# Fitting a nanobody to a glutaredoxin surface

How does a binder cover exposed hydrophobic side chains while accommodating the charged and polar groups beside them? That is the problem on this glutaredoxin from Saprolegniaceae, where helices and neighboring loops mix both kinds of chemistry. The binder is a nanobody (VHH), numbered sequentially rather than by an antibody scheme.

Target sequence: MSVYQRIQREIDTHTVMLYIKGTREAPEAGFSSQVVAVFRTLDVDFGVANLLECAELRQAIKDFSNWPTIPQIFIRGKFLGGSDTLLEMYKSGELERILGLSP

Starting binder: QVQLQESGGGLVQAGGSLRLSCAASGNISGAYFFGWYRQAPGKEREFVAGILDGFTLYADSVKGRFTISRDNAKNTVYLQMNSLKPEDTAVYYCAALNSSYYKDYWGQGTQVTVSS

Structure prediction before any mutation:
């Protein structure tokens, strides 16, 4: 299985899929932990790929999304953005709406 | 450049309260997410609470017990810690994150010790 086939499967099998530095339980302090904190606050299930464990995956996710920075967030198989995009959408209420959490 | 200075740590009995302060100075004109992180001996630094433009986030382990707030006039971020447990014992760090420029700044930390 190619690294791109891995990415496609991951984003297709998790409603929220995160490509971050660190694990679900121990995201790297900073931007990765910020992203995880958002989804934990929303009490939403999410997948994590730890880019510190695989340099090939780290480069491949940037090529796959055409986005130069980590973390990267995918929702329902589609690239949402990085940490700045996530925070803006959460602050505005749009993130909760696309996740089906707001009335 | 942003400089951060934490204060308010100390020794407290379980069930007690402390209020941490983080004074921010320097070029803070950008949009910054301010966060509190903590590191217990032998553990990774972990997220505690964060604030951006009044919007707040909390780690599950502190929800309902800790409150983050910001005084924009003083450029100071606070962490009110209530119902403290021995598990809250750690060095607490203030951080300022600018997602637009992928820049982060960290304070030197303040020790919080909760005795049983």
């Amino acid at each position: 299985m190619s690294v791109y086939q891995r990415i496609q499967r991951e984003i297709d099998t998790h409603t929220v899929m995160l490509y971050i530095k660190g694990t679900r339980e121990a995201p790297e302090a900073g931007f990765s932990s910020q992203v995880v904190a958002v989804f934990r606050t929303l009490d939403v299930d999410f997948g994590v790929a730890n880019l510190l464990e695989c340099a090939e995956l780290r480069q491949a996710i940037k090529d796959f999304s055409n986005w130069p920075t980590i973390p990267q967030i995918f929702i329902r198989g589609k690239f949402l953005g990085g940490s700045d995009t996530l925070l803006e959408m959460y602050k505005s209420g749009e993130l909760e709406r696309i996740l089906g959490l707001s009335p | 450049q942003v400089q951060l200075q934490e204060s308010g740590g100390g020794l407290v009995q379980a069930g007690g309260s402390l209020r941490l302060s983080c004074a921010a100075s320097g070029n803070i004109s950008g949009a910054y997410f301010f966060g509190w992180y903590r590191q217990a001996p032998g553990k990774e630094r972990e997220f505690v609470a964060g604030i951006l433009d009044g919007f707040t986030l909390y780690a599950d382990s502190v929800k309902g017990r800790f409150t983050i707030s910001r005084d924009n006039a003083k450029n100071t971020v606070y962490l009110q810690m209530n119902s403290l447990k021995p598990e809250d014992t750690a060095v607490y760090y203030c951080a300022a994150l600018n997602s637009s420029y992928y820049k982060d700044y960290w304070g030197q930390g303040t020790q919080v010790t909760v005795s049983s």

Every structure here, and every verdict on whether binding rises, falls or holds, comes from computation rather than measurement. Each candidate applies one or two swaps to the parent sequence, meaning the best binder so far, and is compared with it.

## CDR3 and the tip of CDR2

Problem: Binder Tyr102, in CDR3, rests against target Phe31 and Thr69. What happens to binding in the Tyr102→Phe variant?

Solution: It likely goes down, so the parent sequence stays. Phe102 keeps both contacts, and binder Asp60 gains a salt bridge to target Arg40. The contacts do not explain the decline, though the missing hydroxyl suggests that this position prefers a polar tip.

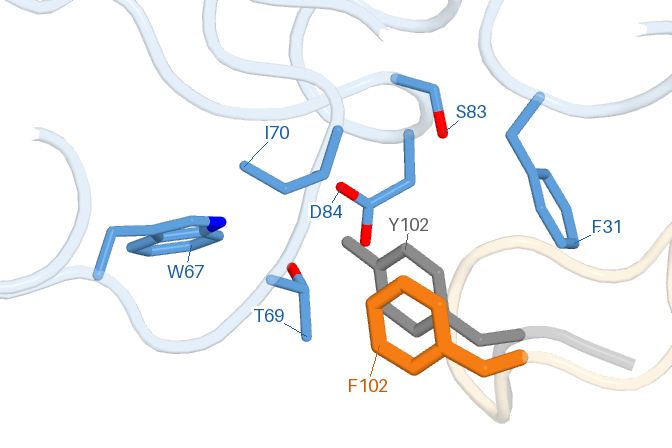
Tyr102→Phe near target Phe31 and Thr69, with the old side chain gray, the new one orange and target residues blue. Dashes in these pictures mark polar contacts in a single prediction; the discussion ignores those that don't recur across predictions.

Problem: Binder Phe55, in CDR2, lies against target Tyr90 and Lys91. Ser99, in CDR3, hydrogen-bonds to target Gln34 and touches Asp84. How would binding shift with Phe55→Val/Ser99→Leu?

Solution: It would likely weaken sharply, and the pair is dropped. No reliable binding pose emerges. One swap shrinks a hydrophobic contact and the other removes a hydroxyl, but their effects cannot be separated here.

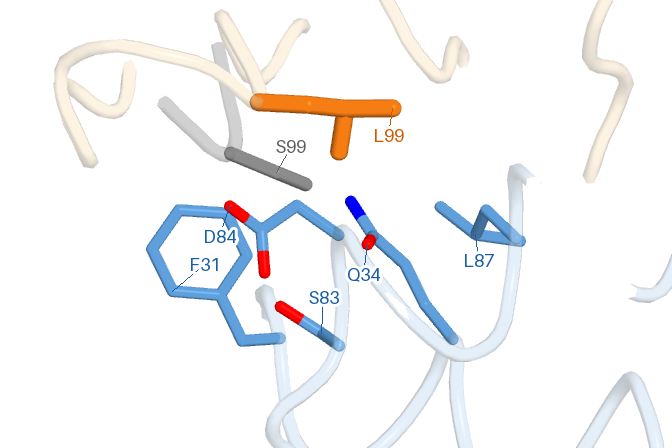
Ser99→Leu with target Phe31, Gln34 and Asp84.

Problem: Binder Leu97, in CDR3, covers target Gly30 and Phe31, while Tyr102 meets target Phe31 and Thr69. Is Leu97→Ile/Tyr102→Phe a gain, a loss or neutral?

Solution: A large predicted loss, with no dependable pose. Phe102 alone costs less, so isoleucine probably adds to the damage, perhaps because branching near the backbone fits this spot poorly.

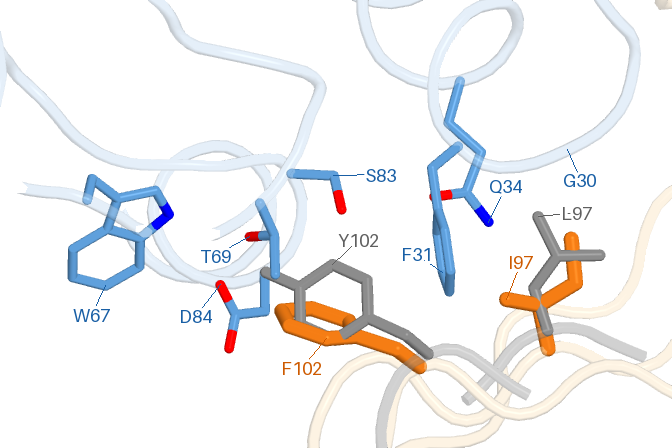
Leu97→Ile/Tyr102→Phe with target Gly30, Phe31 and Thr69.

## CDR2 along the helices, and its CDR3 neighbors

Problem: Binder Leu57, in CDR2, nestles among target Val38, Thr41 and Tyr90. If Leu57→Glu were made, would binding suffer?

Solution: Yes, badly, according to the prediction, and the swap is discarded. The binder finds no convincing placement. A carboxylate in this largely nonpolar patch would probably give up water without adequate compensation.

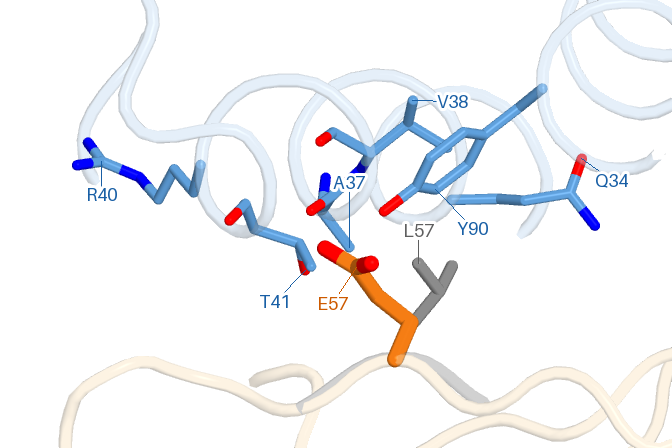
Leu57→Glu, overlaid on the parent's pose, with target Val38, Thr41 and Tyr90.

Problem: Leu57→Ala puts a methyl group where leucine meets target Val38, Thr41 and Tyr90. Any binding penalty?

Solution: Yes, a heavy predicted one, again without a trustworthy pose. Alanine brings no charge, so the two results together suggest that position 57 needs enough hydrophobic bulk to fill the patch.

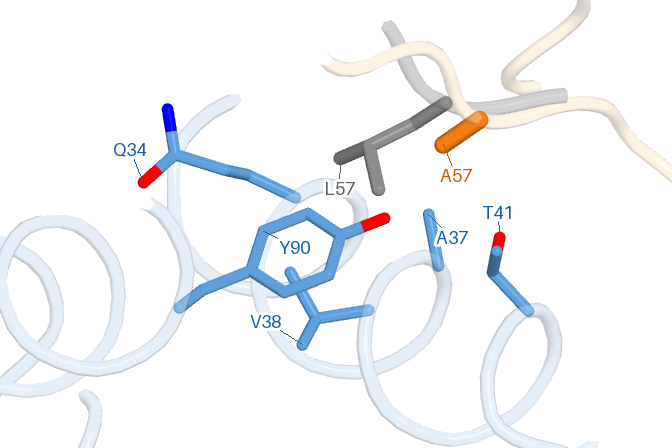
Leu57→Ala with target Val38, Thr41 and Tyr90.

Problem: Binder Gly54, in CDR2, makes no stable target contact, and Tyr102 leans on target Phe31 and Thr69. What would you expect from Gly54→Thr/Tyr102→Gln?

Solution: Expect stronger binding, probably, and this candidate becomes the parent sequence. Thr54 makes no lasting contact either, and Gln102 keeps only target Thr69. Elsewhere, binder Phe33 reaches target Leu87, Ser99 hydrogen-bonds to the backbone of target Asp84, and Ser100 also bonds to Asp84. The loops may settle more favorably, although neither swap can claim sole credit.

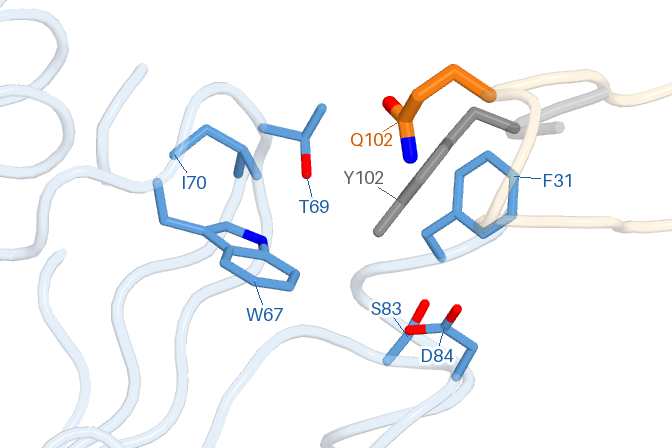
Tyr102→Gln with target Phe31, Thr69 and Ser83.

Problem: Binder Phe55 sits against target Tyr90 and Lys91. What happens to binding in the Phe55→Tyr variant?

Solution: It likely falls steeply, so phenylalanine stays. With no credible pose to inspect, the cause is uncertain, but the added hydroxyl may lack room or a hydrogen-bond partner.

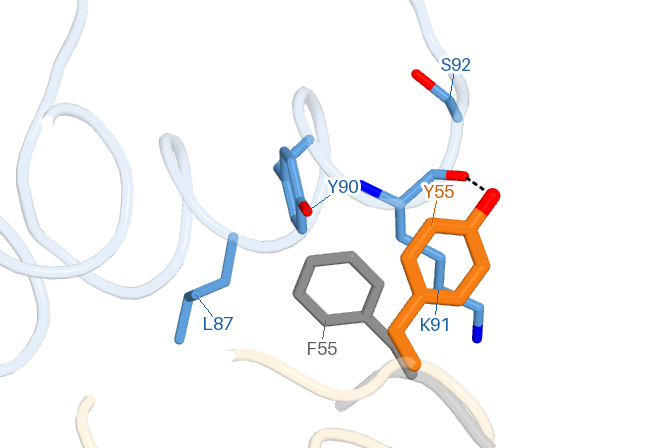
Phe55→Tyr with target Tyr90 and Lys91.

## The surface around target Phe31 and Asp84

Problem: Binder Asn98, in CDR3, grazes target Phe31. Ser99 now touches target Phe31 and Asp84 and hydrogen-bonds to Ser83 and Asp84. How would binding shift with Asn98→Trp/Ser99→Leu?

Solution: It would probably weaken greatly, and the pair is set aside. The complex has no well-defined arrangement. Two larger neighbors may crowd the loop, but this does not show how either behaves alone.

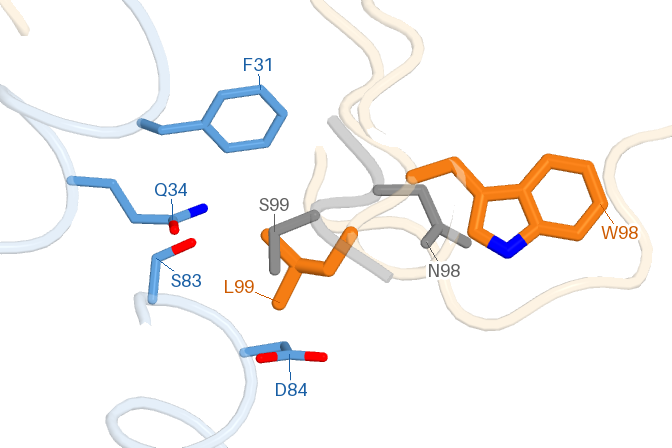
Asn98→Trp/Ser99→Leu, overlaid on the parent's pose, with target Phe31, Ser83 and Asp84.

Problem: Binder Phe55 contacts target Tyr90 and Lys91, and Leu97 contacts target Gly30 and Phe31. How would you label Phe55→Tyr/Leu97→Trp: gain, loss or neutral?

Solution: Loss, and a large one in the prediction, which yields no secure pose. Tyr55 alone already does this, so little can be concluded about tryptophan.

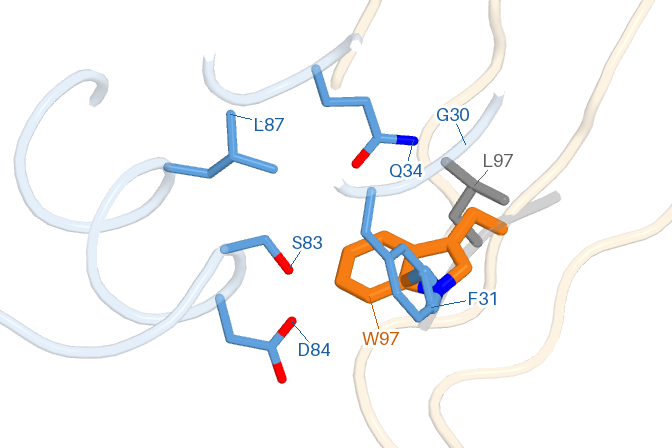
Leu97→Trp with target Gly30 and Phe31.

Problem: Binder Asp53, in CDR2, forms a salt bridge with target Lys91, while Leu97 covers target Gly30 and Phe31. Would binding suffer with Asp53→Gly/Leu97→Asp?

Solution: Yes, it is predicted to suffer severely, leaving no reliable pose. The candidate removes a charge pair and puts a carboxylate at a nonpolar contact. Either could be responsible, and neither is kept.

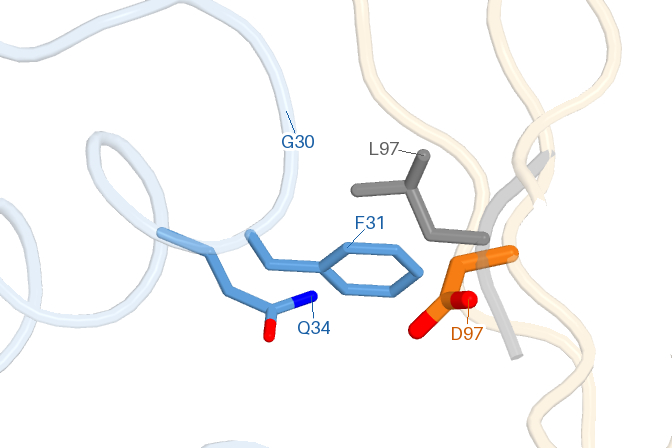
Leu97→Asp, overlaid on the parent's pose, with target Gly30 and Phe31.

Problem: Binder Lys103, in CDR3, only brushes target Phe31. Any binding penalty from Lys103→Ala?

Solution: None predicted, and no real bonus either, so the parent sequence stands. Ala103 makes the same marginal contact, suggesting that the lysine contributes little.

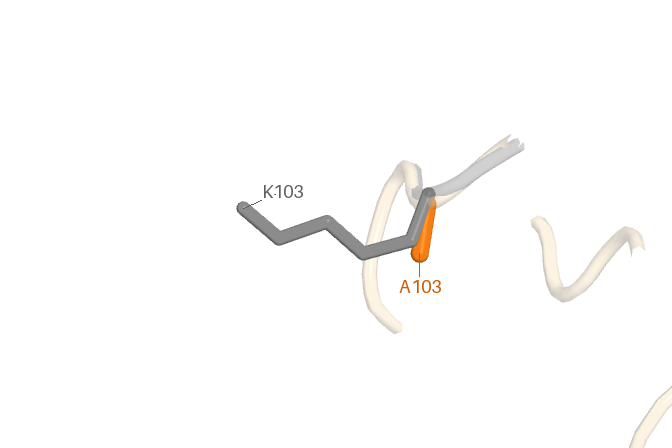
Lys103→Ala, with no target residue near enough to draw.

Problem: Binder Asn98 skims target Phe31, while Ser99 touches that ring and hydrogen-bonds to target Ser83 and Asp84. What would you expect from Asn98→Tyr/Ser99→Pro?

Solution: Expect much weaker binding, so neither swap is kept. Tyr98 still hardly reaches the target. Pro99 touches target Phe31 and Asp84 without hydrogen bonds, and binder Asp104 loses its contact with Phe31. Proline's rigid backbone or tyrosine's bulk may distort the loop.

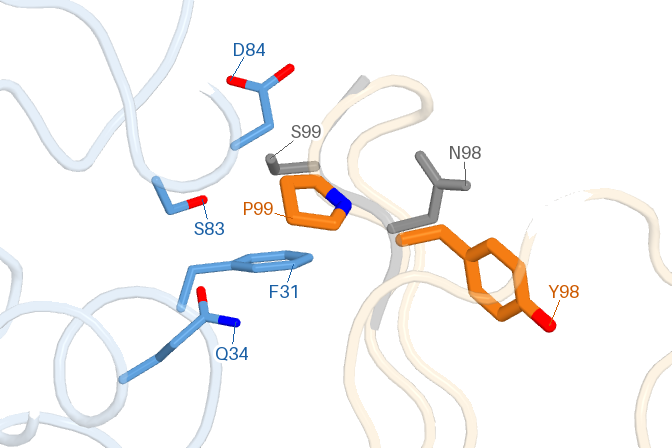
Asn98→Tyr/Ser99→Pro with target Phe31, Ser83 and Asp84.

Problem: Binder Ser100, in CDR3, hydrogen-bonds to target Asp84. What happens to binding in the Ser100→Gly variant?

Solution: It likely drops sharply, and serine stays. No clear pose remains. Glycine removes the hydroxyl and loosens the backbone, either of which could unsettle CDR3.

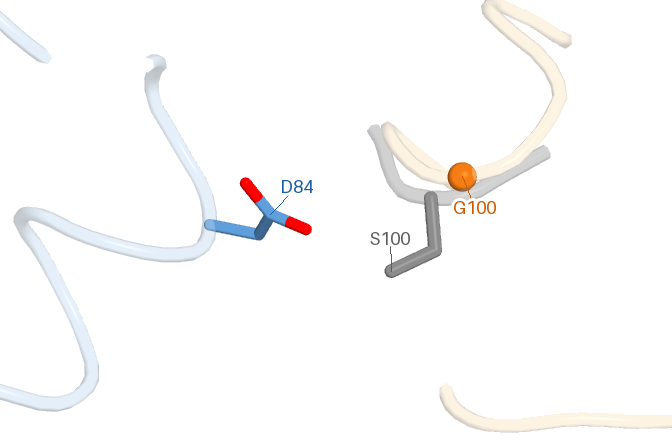
Ser100→Gly with target Asp84.

## The three loops around target Leu87

Problem: Binder Phe33, in CDR1, touches target Gln34 and Leu87. Leu52, in CDR2, also touches target Leu87. How would binding shift with Phe33→Asp/Leu52→Trp?

Solution: It would probably change little, and the parent sequence is retained. Asp33 hydrogen-bonds to target Gln34 but leaves Leu87, while Trp52 spreads over target Leu87, Tyr90 and Lys91. Binder framework residue Tyr37 gains packing on target Gly30 and loses its bond to Ser33. These gains and losses may cancel.

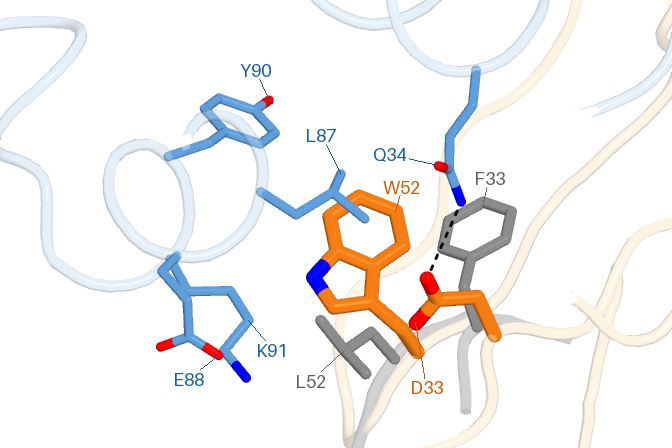
Phe33→Asp/Leu52→Trp with target Gln34, Leu87, Tyr90 and Lys91.

Problem: Binder Phe33 meets target Gln34 and Leu87, while Ser99 touches target Phe31 and bonds to Ser83 and Asp84. Is Phe33→Ile/Ser99→Leu a gain, a loss or neutral?

Solution: A large predicted loss, and the pair is dropped. The binder docks differently, with Ile33 on target Thr41 and Leu99 on target Val36 and Ala37. Together the swaps appear to destabilize the original arrangement.

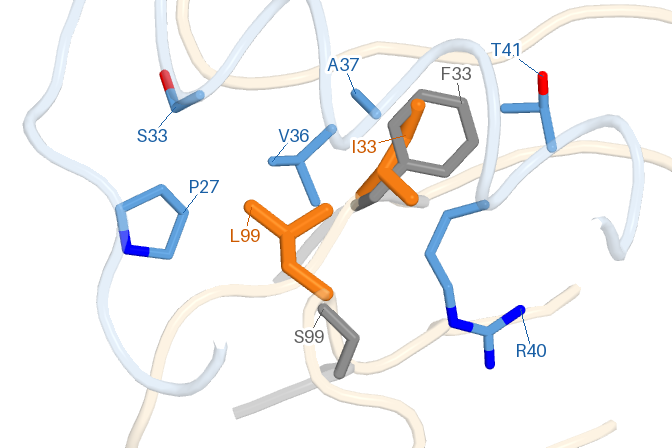
Phe33→Ile/Ser99→Leu, with the parent overlaid on the candidate's pose, near target Val36, Ala37 and Thr41.

Problem: Binder Leu52 touches target Leu87, and Phe55 touches target Tyr90 and Lys91. If Leu52→Tyr/Phe55→Val were made, would binding suffer?

Solution: No, it is predicted to improve, making this the parent sequence. Tyr52 lies across target Leu87, Glu88 and Lys91 and hydrogen-bonds to Glu88, while Val55 keeps target Tyr90. Binder Asp53 adds packing on target Lys91, and Leu57 on target Ala37. Binder Ser99 loses its bond to the target Asp84 backbone, and binder Asp104 leaves target Phe31. Tyrosine's ring and hydroxyl seem suited to this mixed surface, and valine may make room for them, but neither is tested alone.

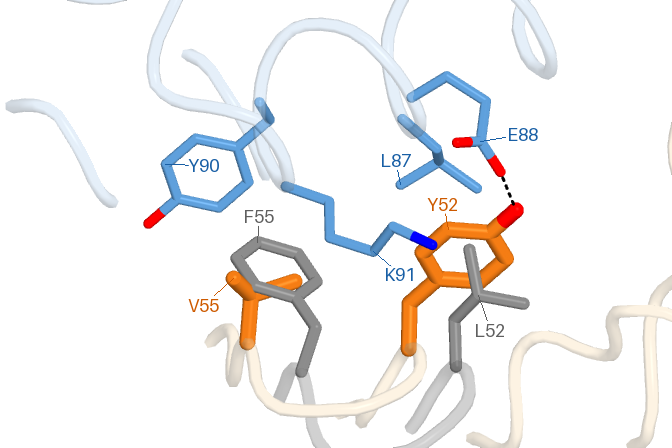
Leu52→Tyr/Phe55→Val with target Leu87, Glu88, Tyr90 and Lys91.

Problem: Binder Tyr58, in CDR2, makes slight contact with target Thr41, and Leu97 covers target Gly30 and Phe31. Any binding penalty from Tyr58→His/Leu97→Lys?

Solution: Yes, a large predicted penalty, with no dependable pose, so both are discarded. A charge against the target's Phe31 ring is the likelier cause, although histidine may contribute.

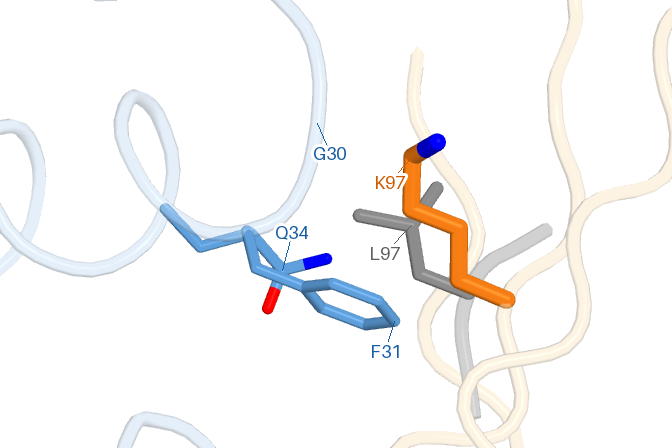
Leu97→Lys with target Gly30 and Phe31.

Problem: Binder Ser99 now contacts target Phe31 and Asp84 and hydrogen-bonds to Ser83. What would you expect from Ser99→Leu alone?

Solution: Expect stronger binding, probably, and the swap is kept. Leu99 retains target Phe31 and Asp84 and adds Leu87. Binder Gln102 now touches target Phe31 and hydrogen-bonds to Ser83, while binder Leu57 loses target Ala37. Leucine plausibly joins two hydrophobic patches as glutamine takes over the polar role. Its earlier poor showings may reflect its partner swaps or the different parent sequences.

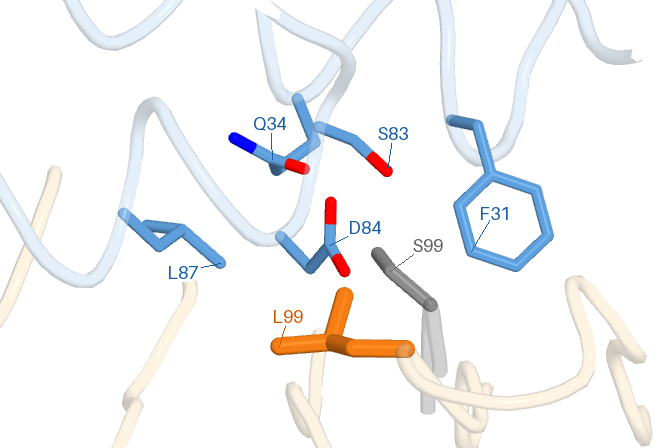
Ser99→Leu with target Phe31, Asp84 and Leu87.

## What this target wants from a binder

The best design carries Leu52→Tyr/Gly54→Thr/Phe55→Val/Ser99→Leu/Tyr102→Gln. It is predicted to bind far better than the starting nanobody, with a confidently modelled interface.

Final binder: QVQLQESGGGLVQAGGSLRLSCAASGNISGAYFFGWYRQAPGKEREFVAGIYDTVTLYADSVKGRFTISRDNAKNTVYLQMNSLKPEDTAVYYCAALNLSYQKDYWGQGTQVTVSS

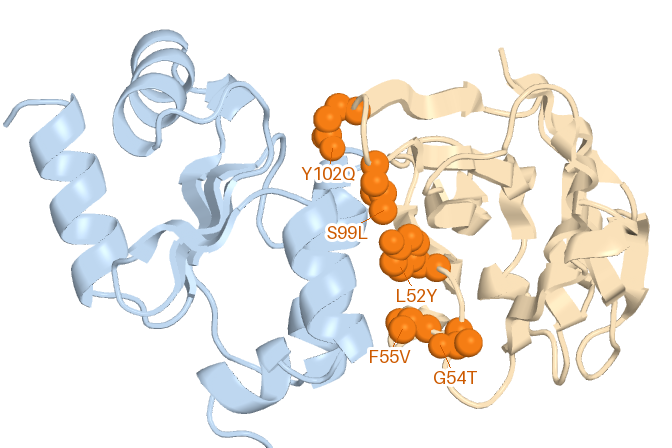
The final complex, with the target pale blue, the binder pale orange and the side chains that differ from the start as orange spheres.

The predictions favor well-fitted hydrophobic side chains at the core. Binder Leu57 fills the patch at target Val38, Thr41 and Tyr90, and binder Leu97 covers target Gly30 and Phe31. Binder Phe33 and, in this setting, Leu99 meet target Leu87. In the framework, which no candidate alters, Tyr37, Arg45 and Trp106 surround target Ala29, and Phe47 rests on target Ala37.

Around that core, they favor polar groups with partners: binder Tyr52 with target Glu88, Asp53 with target Lys91, and Gln102 with target Ser83. A compact valine suits binder position 55 when tyrosine occupies 52, while position 103 tolerates alanine.

They disfavor a charged or tiny side chain at binder position 57, tyrosine at 55, glycine at 100 and phenylalanine at 102. Every candidate that replaces Leu97, enlarges Asn98 or puts proline at 99 also fares badly, though always with a second swap present. Such pairs call for caution, since Val55 and Leu99 are predicted to be costly together in the starting binder, yet both belong to the best design.